# Redesigning a minibinder against an AbrB/MazE/SpoVT family protein, mutation by mutation

The target is an AbrB/MazE/SpoVT family DNA-binding domain-containing protein from Paenibacillaceae (the sequence may be one domain of it).

Target sequence: MAVTAKSGKYFYAWSRILADGSFYLPDQALQEYGIHPDSQIILMTGRNTVRGFSVVCKEMIANSPLAAVFASIPQLRQLAVPEGETITFKERTFCWVHLNCNRYFTLPPGTWEQFGLKPGDRLLSLRATHLAFNNLLEGPFIEQAKQIPDLTAYG

Starting minibinder, the first incumbent: ESLREFYRRAARRVLRKLNLSKEDKAALKKFFKNIGELSADEFFDILDSPLMRKIKEALIKEFEFVFLDDAALFYVLYGELEEDDEDE

Modelled complex:
């Protein structure tokens, strides 16, 4: 069950990276961000050292003023790089991947390591911007989420 | 509440705490008006500017926008600037 934190942050669930490298995205997050199962999603991380990633769908980017900006990054245009491979642009890391009909995507271990993550890690899925939600291994909200006994956990 | 409204409220709180100068607000408006003409290099260079770093640091303190949302930082500020009737 998703829960509103004291800071106004909205926590969707815990989700653990499975041994085979698969990761579940909470259905409520997908619905709020307009992300459909059986579609392509973009994983992204910024210049900071917080371990984790954000999720956004290609369609939301295409329907935003940021469409032109993302179109000018050649490796992201038309998803030209192979699924699960990362690119780096201006110290930001991008990776596209297929989200299957059961709301899982899978990455090889090397790709997880590029996000500072590994199988067995339990991430907190939470609301971030109106374009993307976050999946975090660490940070100030982790301790807050641990105080919520009813927060759903996957994996 | 929609994710756009949630994010817009957060941006309003952050910008009020920062007490930006008229010059800084004008620079933000110029950036947003020109955003459709920017290359990715130009866009991210502006997001790394001192002004945008100041705003990003405030968002990090408030909402953990520590990664990736650089691309969406525009949307944090875009809604706030559109609703500012003082510039009309």
């Amino acid at each position: 069950m998703a829960v509103t934190a004291k800071s106004g942050k909205y926590f969707y669930a815990w989700s653990r990276i499975l041994a085979d490298g698969s990761f579940y995205l909470p259905d409520q997050a997908l619905q709020e961000y307009g992300i459909h199962p059986d579609s392509q999603i973009i994983l992204m991380t910024g210049r900071n050292t917080v371990r984790g990633f954000s999720v956004v769908c290609k369609e939301m980017i295409a329907n935003s003023p940021l469409a032109a900006v993302f179109a000018s990054i050649p490796q992201l245009r038309q998803l030209a790089v192979p699924e699960g491979e990362t690119i780096t642009f201006k110290e930001r890391t991008f990776c596209w991947v297929h989200l299957n009909c059961n709301r899982y995507f899978t990455l090889p271990p090397g790709t997880w390591e590029q996000f500072g993550l590994k199988p067995g890690d339990r991430l907190l899925s939470l609301r971030a911007t109106h374009l993307a939600f976050n999946n975090l291994l660490e940070g100030p909200f982790i301790e807050q989420a641990k105080q919520i006994p009813d927060l759903t956990a996957y994996g | 509440e929609s994710l756009r409204e949630f994010y817009r409220r957060a941006a309003r709180r952050v910008l009020r705490k920062l007490n930006l100068s008229k010059e800084d607000k004008a620079a933000l408006k110029k950036f947003f008006k020109n955003i459709g003409e920017l290359s990715a290099d130009e866009f991210f260079d502006i997001l790394d500017s001192p002004l945008m770093r100041k705003i990003k640091e405030a968002l990090i303190k408030e909402f953990e926008f520590v990664f990736l949302d650089d691309a969406a930082l525009f949307y944090v500020l875009y809604g706030e600037l559109e609703e500012d009737d003082e510039d009309e």

Every structure and every binding outcome below is computed; nothing here has been measured in a lab.

## Helix 3 and the loop leading into helix 5

The first design carries D45Y and L68M. One would expect it, compared with the incumbent, to bind the target far more weakly, so the incumbent stays. In the incumbent, the binder's D45 sits on helix 3 and forms a salt bridge with the target's K90, while L68, in the loop before helix 5, rests against the target's M44, T45 and S54. The variant's model settles on no dependable arrangement, so the new contacts can't be read. A plausible reason is that tyrosine has no negative charge to offer K90, but L68M came along and can't be cleared.

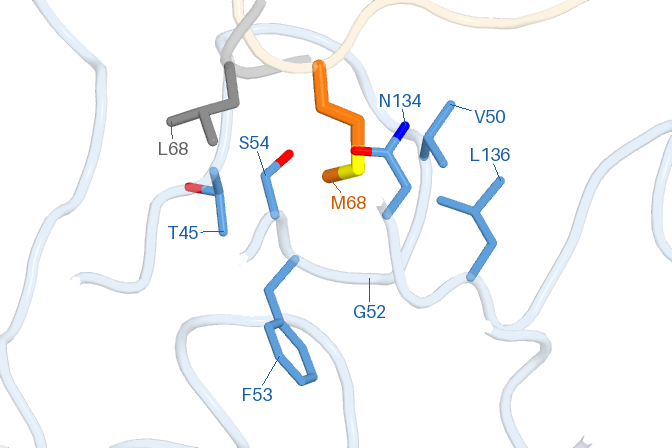
L68M, with the old side chain in gray, the new one in orange and the target's T45, V50, G52, F53, S54, N134 and L136 in blue. In every panel, a dashed line is a polar contact in that particular model; the description keeps to bonds found in a majority of the models.

Next, E64W and A71L go into the same incumbent. By the predictions, this pair appears to be neutral for binding, and it isn't carried forward. E64, in the loop, lies against the target's P140 and F141, and W64 keeps both neighbors. On helix 5, A71 only grazes the target's L66; the larger L71 reaches M44, L66 and F70. The extra greasy contact brings no predicted gain, and the contacts don't say why.

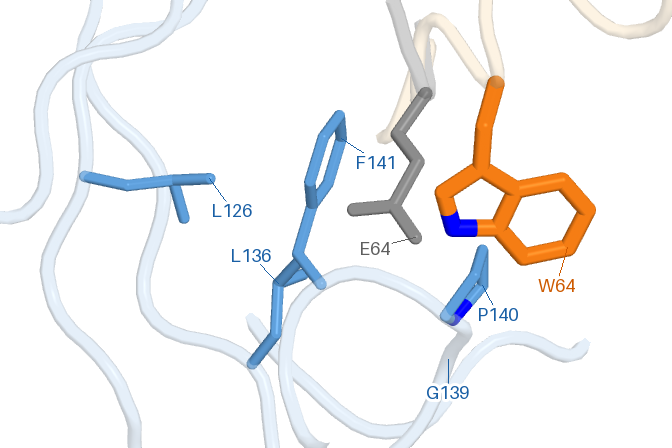
E64W beside the target's L126, L136, G139, P140 and F141.

The next design combines E64K and V66S. Affinity for the target is predicted to be essentially unchanged, and the incumbent stays. K64 retains only a marginal touch on P140 and F141. V66 had packed against the target's V50; S66 gives that up and just brushes P140 and F141. Nearby, the binder's F67 loses V50 and L68 loses S54. Thinner contacts with no predicted penalty are not something this model explains, though position 64 has now taken both an aromatic and a positive charge without visible cost.

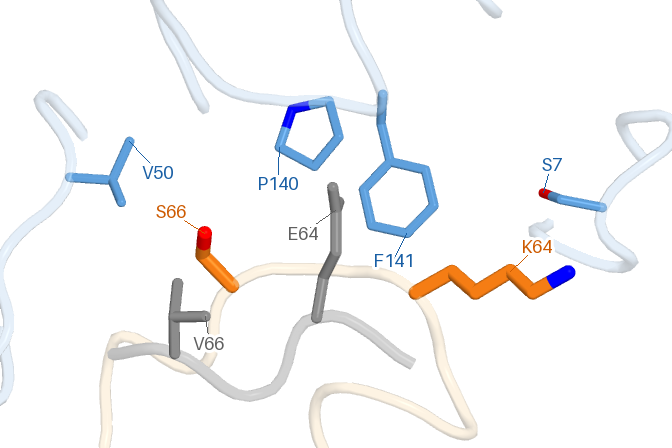
E64K and V66S near the target's S7, V50, P140 and F141, with the old binder laid onto the new pose.

## Helix 3 over the target's V69, F89 and K90

This design swaps two helix 3 residues, A40M and F44H. Flag on the pair: possible affinity loss, and a large one by prediction. The incumbent is kept. A40 nestles against the target's V69, S72, I73 and F89, and its backbone hydrogen-bonds to S72. F44 lies across F89, K90 and R92. With both changed, the model no longer commits to a binding arrangement. One inference is size: methionine is much bulkier than alanine at a closely surrounded spot. F44H could equally be responsible.

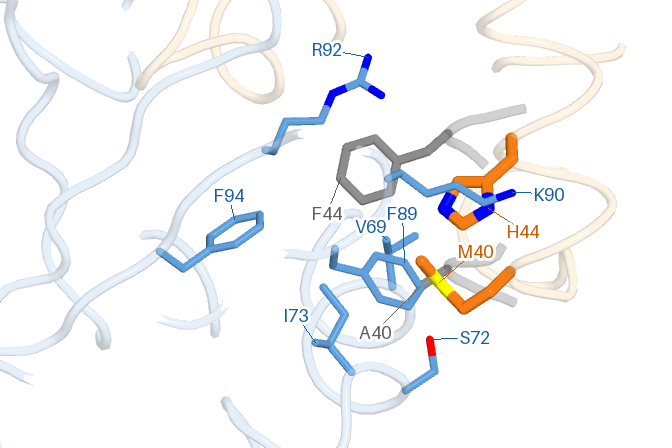
A40M and F44H by the target's V69, S72, I73, F89, K90, R92 and F94, with the variant laid onto the earlier design's pose.

F44I and F67Q come next. One would expect this design to bind the target far more weakly than the incumbent, which therefore remains. F44 has the contacts just described. F67, in the loop, is the most connected residue there, touching the target's T45, V50, G52, F53, S54, N134 and L136. Again there is no trustworthy pose to inspect. Both mutations remove an aromatic ring, and glutamine also puts a polar group among largely nonpolar neighbors, which probably matters; the two effects can't be separated.

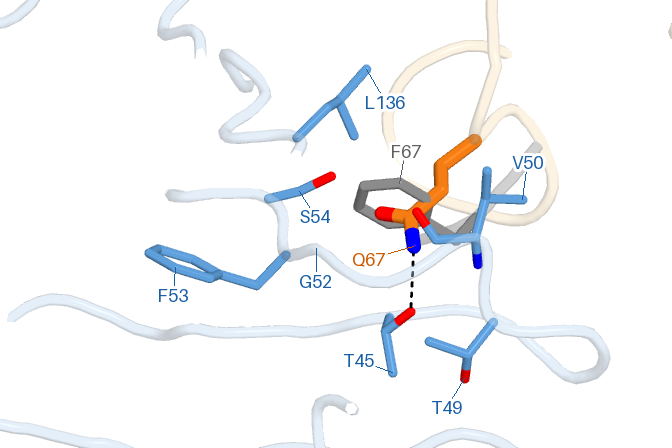
F67Q among the target's T45, T49, V50, G52, F53, S54 and L136.

Now A40L with L68F. By the predictions, the pair appears to compromise binding, clearly though less drastically than the last two, and the incumbent holds. L40 keeps I73 and F89 but loses V69, S72 and the backbone hydrogen bond to S72. F68 gives up M44 and T45 and makes only passing contact with S54 and N134. The likely common thread is size: neither larger side chain keeps its predecessor's contacts.

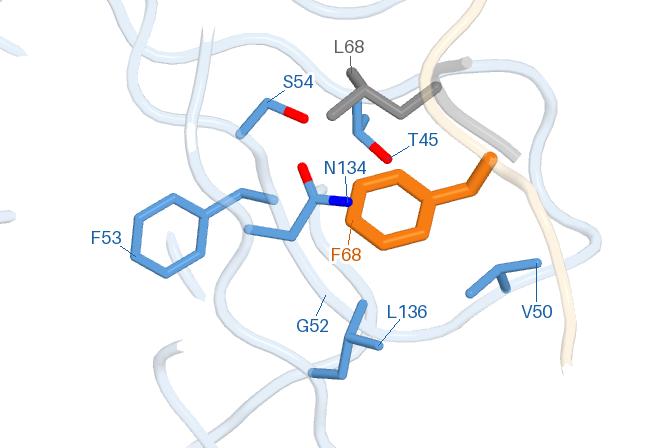
L68F near the target's T45, V50, G52, F53, S54, N134 and L136, with the old binder laid onto the new pose.

## The loops before helix 3 and helix 5

This design carries L38M and D69S, both in loops. Predicted affinity for the target: improved. It becomes the incumbent, so M38 and S69 are carried forward. L38 had only grazed the target's V69; M38 grazes A68 and V69. D69 had no lasting partner on the target, whereas S69 sits against M44. Elsewhere, the binder's F6 reaches G8, V76 reaches T129, and L68 gains a backbone-to-backbone hydrogen bond with G46, while A40 loses S72 and L68 loses S54. Perhaps removing an unpaired charge helps, but L38M can't be ruled out as the source.

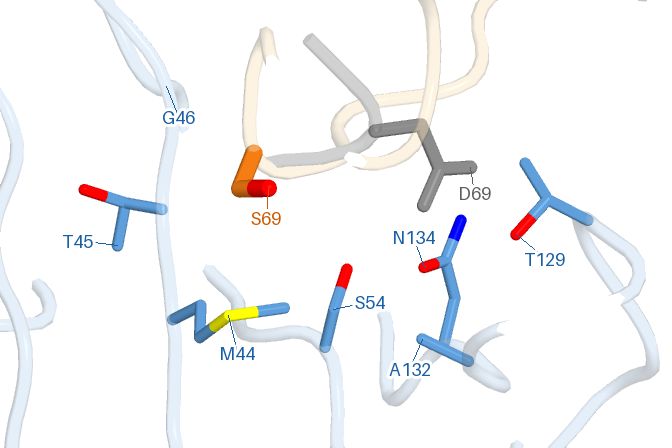
D69S beside the target's M44, T45, G46, S54, T129, A132 and N134.

Next come D48Y and D70W, on helices 3 and 5. Flag on this pair: possible affinity loss, predicted to be large. The incumbent stays. D48 forms salt bridges with the target's R47 and R92, and D70 forms another with R92. The variant yields no reliable pose. Two negative charges facing arginines are gone, and neither aromatic replacement can restore them, which is the natural suspect.

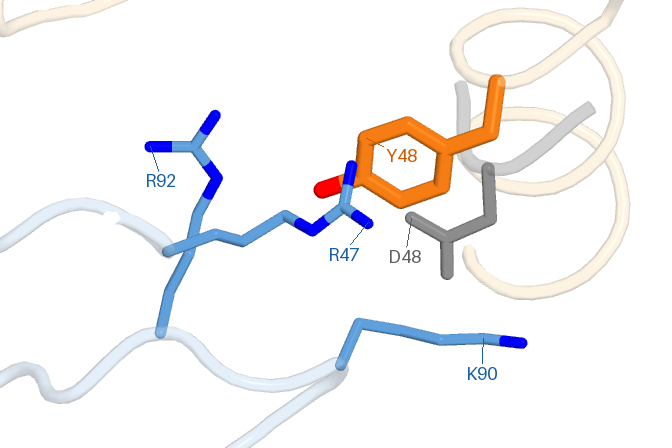
D48Y facing the target's R47, K90 and R92.

The following design pairs L47M with L68I. One would expect it to bind the target more tightly than the incumbent. It takes over, carrying M47 and I68 forward. On helix 3, residue 47 grazes the target's R92 before and after. In the loop, L68 had its backbone bond with G46 and a contact with N134; I68 trades these for T129. Around them, the binder's F44 gains I73 and F67 gains T45 and N134, while Y75 loses P65. The resettled F67 may contribute, but the contacts don't show which mutation matters.

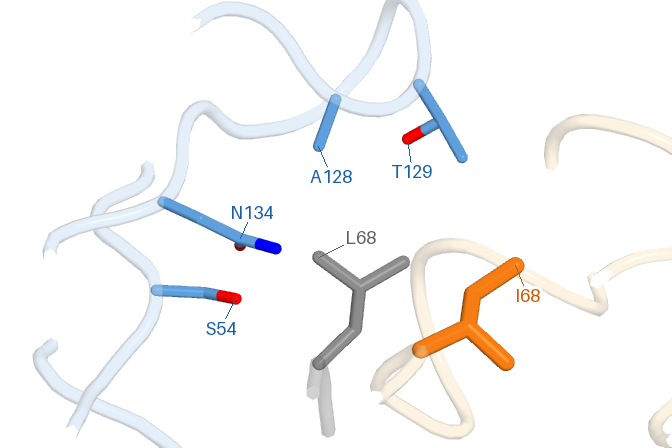
L68I near the target's S54, A128, T129 and N134.

## Helices 1, 3 and 5 around the target's P65 and L66

R4H and F43L are tried together. By the predictions, they appear to compromise binding heavily, and the incumbent stays. On helix 1, H4 still packs against the target's H130, just as R4 did. On helix 3, F43 covers L66 and V69, while L43 keeps only V69. The binder's I35 and F74 also lose P65, and F44 loses I73; small gains by D48 at R47 and A72 at L131 don't offset this. The smaller leucine probably leaves L66 less well covered, though R4H isn't excluded.

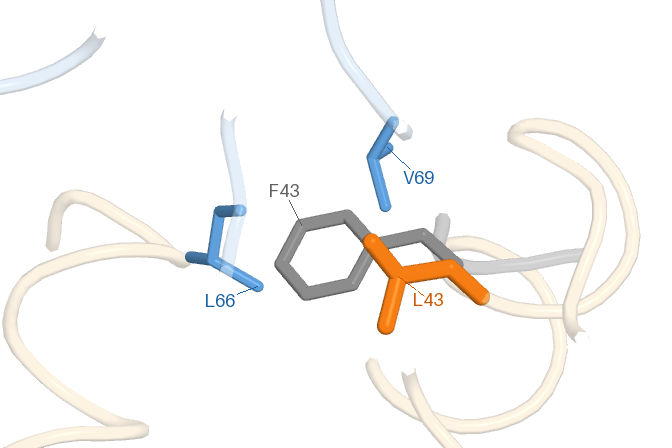
F43L against the target's L66 and V69.

The next design has D48A and A71L. Affinity for the target is predicted to be greatly reduced, so the incumbent remains. D48's salt bridges with R47 and R92 disappear, and A48 merely skims R47. L71 keeps A71's contacts with M44 and F70 and adds V56 and L66. Since A71L was also present in an earlier design predicted to be neutral, the lost charge at 48 is the likelier cause, with the caution that the incumbent has changed since then.

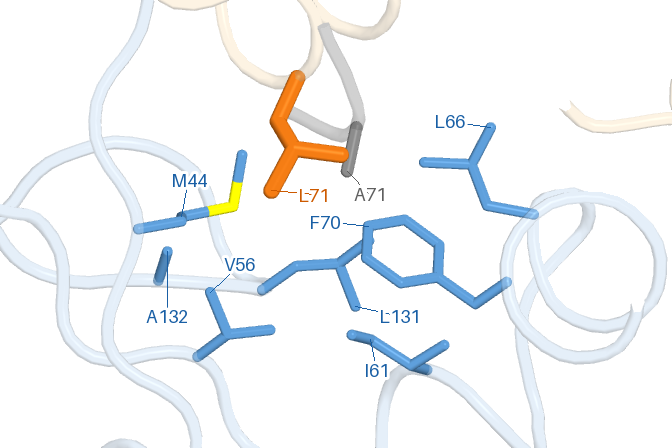
A71L among the target's M44, V56, I61, L66, F70, L131 and A132.

Two helix 5 mutations follow, A72D and F74Y. Flag on the pair: possible affinity loss, predicted to be plain rather than severe. Neither is kept. A72 packs against the target's T129; D72 does too, and adds hydrogen bonds to T129's side chain and backbone. Y74 retains F74's contacts with P65 and L66. Yet on helix 1, the binder's L3 lets go of Y33 and H130, and Y7 loses its hydrogen bond to the backbone of A128. New polar bonds at one spot may come at the expense of helix 1, but that is only a guess.

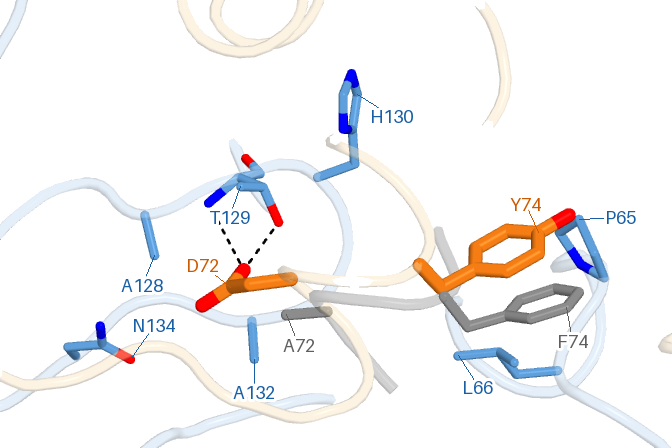
A72D and F74Y by the target's P65, L66, A128, T129, H130, A132 and N134.

## Helix 1, helix 4 and the loop at F65 and F67

L3T and F65W go in together. One would expect this design to bind the target just as tightly as the incumbent, which stays. On helix 1, L3 touches the target's Y33, R127 and H130; the smaller T3 keeps only R127. In the loop, F65 leaves A128 and, as W65, barely meets F141. The binder's I68 gains F53, S54 and a backbone bond with G46, while F67 loses T45, N134 and L136. Gains and losses may simply cancel.

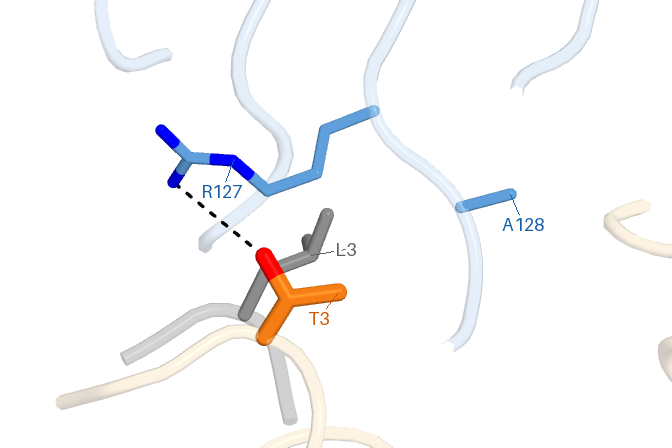
L3T near the target's R127 and A128, with the old binder laid onto the new pose.

Now L3E with K56E. By the predictions, this pair appears to boost binding. It becomes the incumbent, and both glutamates are carried forward. E3 drops L3's contacts and instead forms a salt bridge with the target's K9. On helix 4, K56 had sat close to the target's R92, positive near positive; E56 forms a salt bridge with R47. The whole pose shifts: M38 and M47 gain backbone hydrogen bonds, to V69 and R47, while Y7 loses A128. Matching negative charge to a positive surface is the likely reason, though the two glutamates aren't tested separately.

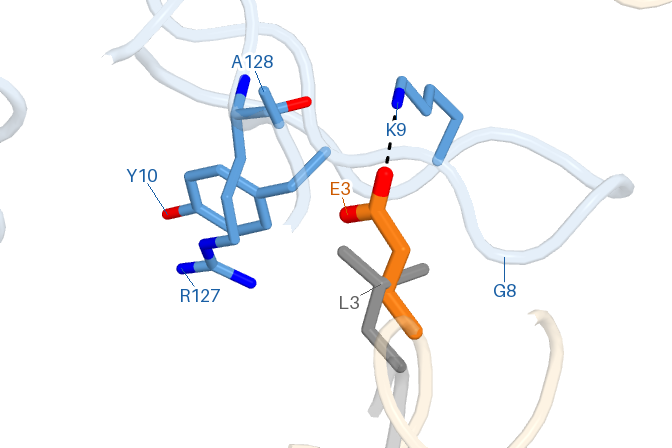
L3E beside the target's G8, K9, Y10, R127 and A128, with the old binder laid onto the new pose.

E56Y and F67T are next. Affinity for the target is predicted to be reduced, and the incumbent stays. Y56 loses the salt bridge with R47 and finds no lasting partner. F67's backbone had hydrogen-bonded to N48; T67 loses that and only brushes N134. The binder's F65 also loses F141, and I68 its backbone bond with R47. The missing charge at 56 and the missing ring at 67 are both credible causes.

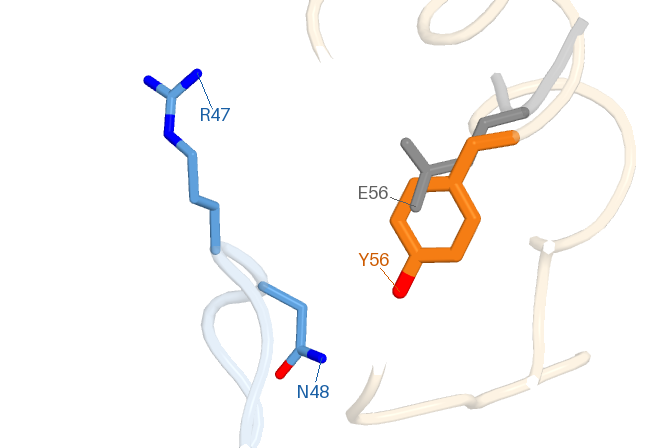
E56Y near the target's R47 and N48.

## Helix 2, helix 4 and the M38 loop

This design combines I35K on helix 2 with F74Y on helix 5. Flag on the pair: possible affinity loss, predicted to be large. The incumbent stays. I35 packs against the target's P65 and L66; K35 holds P65 only. Y74 again keeps both of F74's contacts. The binder's R4 loses H130, and the backbone bonds from F67 to N48 and from I68 to R47 vanish. A charged lysine is probably a poor match for this greasy patch, though F74Y may add to the harm.

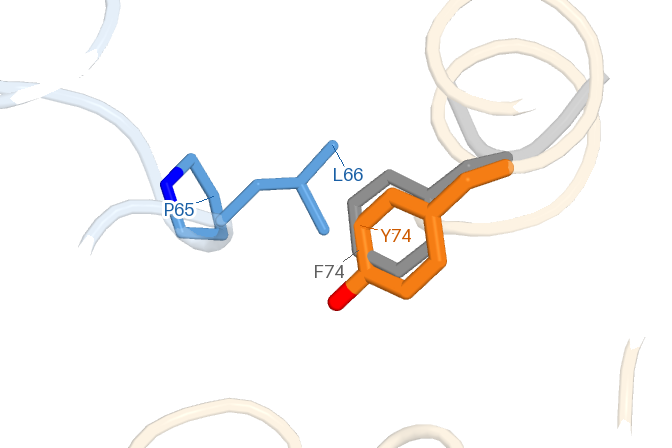
F74Y against the target's P65 and L66.

M38F and R53L are made together. One would expect this design to bind the target more weakly than the incumbent, which is not replaced. M38's backbone bond with V69 is lost, and F38 only skims A68 and V69. On helix 4, R53 sits near the target's R47 despite their like charges; L53 packs against R47 instead. The backbone bond between the binder's I68 and R47 also goes. Relieving the charge clash evidently isn't enough here, and lost backbone bonding may be why.

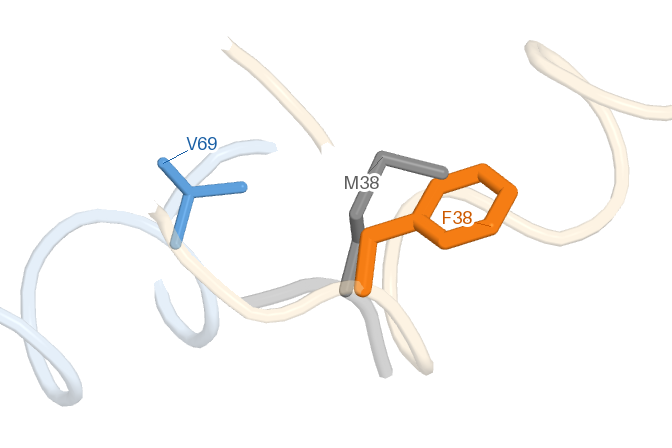
M38F beside the target's V69.

## The whole interface

The overall best is the design with L38M, D69S, L47M, L68I, L3E and K56E, predicted to bind far better than the starting minibinder.

Final sequence: ESEREFYRRAARRVLRKLNLSKEDKAALKKFFKNIGEMSADEFFDIMDSPLMRKIEEALIKEFEFVFISDAALFYVLYGELEEDDEDE

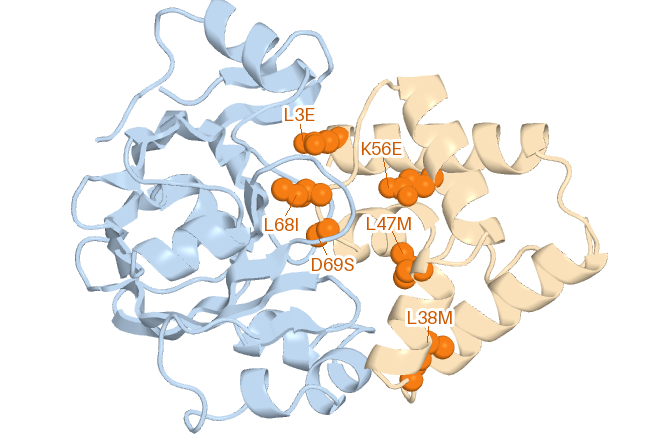
The whole final complex, with the target in pale blue, the binder in pale orange and the side chains that differ from the start as orange spheres.

## What this target wants from a binder

The predictions favor negative charge facing the target's basic residues. In the final model, E3 pairs with K9, D41 and D45 with K90, D48 with R92, E56 with R47, and D70 with both arginines. Every design that removes an acid from 45, 48, 56 or 70 is predicted to be weaker, although each carries a second mutation. Position 3 is less strict: threonine looks neutral there, and glutamate arrives with a gain.

They also favor a greasy, well-fitted center. Keep alanine at 40, where both larger residues accompany losses. Keep phenylalanine at 43, 44 and 67, where every replacement tried does too, and isoleucine at 35, where lysine does. At 68, isoleucine belongs to a predicted gain, while methionine and phenylalanine belong to losses. At 38, methionine fares better than phenylalanine. F74Y keeps its contacts but appears only in weaker designs, so phenylalanine is the safer choice.

Position 64 looks permissive, and filling space at 71 earns nothing visible. What to avoid is bulk at 40, lost acids opposite K90, R47 and R92, and polar or charged side chains in the greasy center. Because mutations came in pairs, treat each single-residue lesson as a strong hint rather than a settled fact.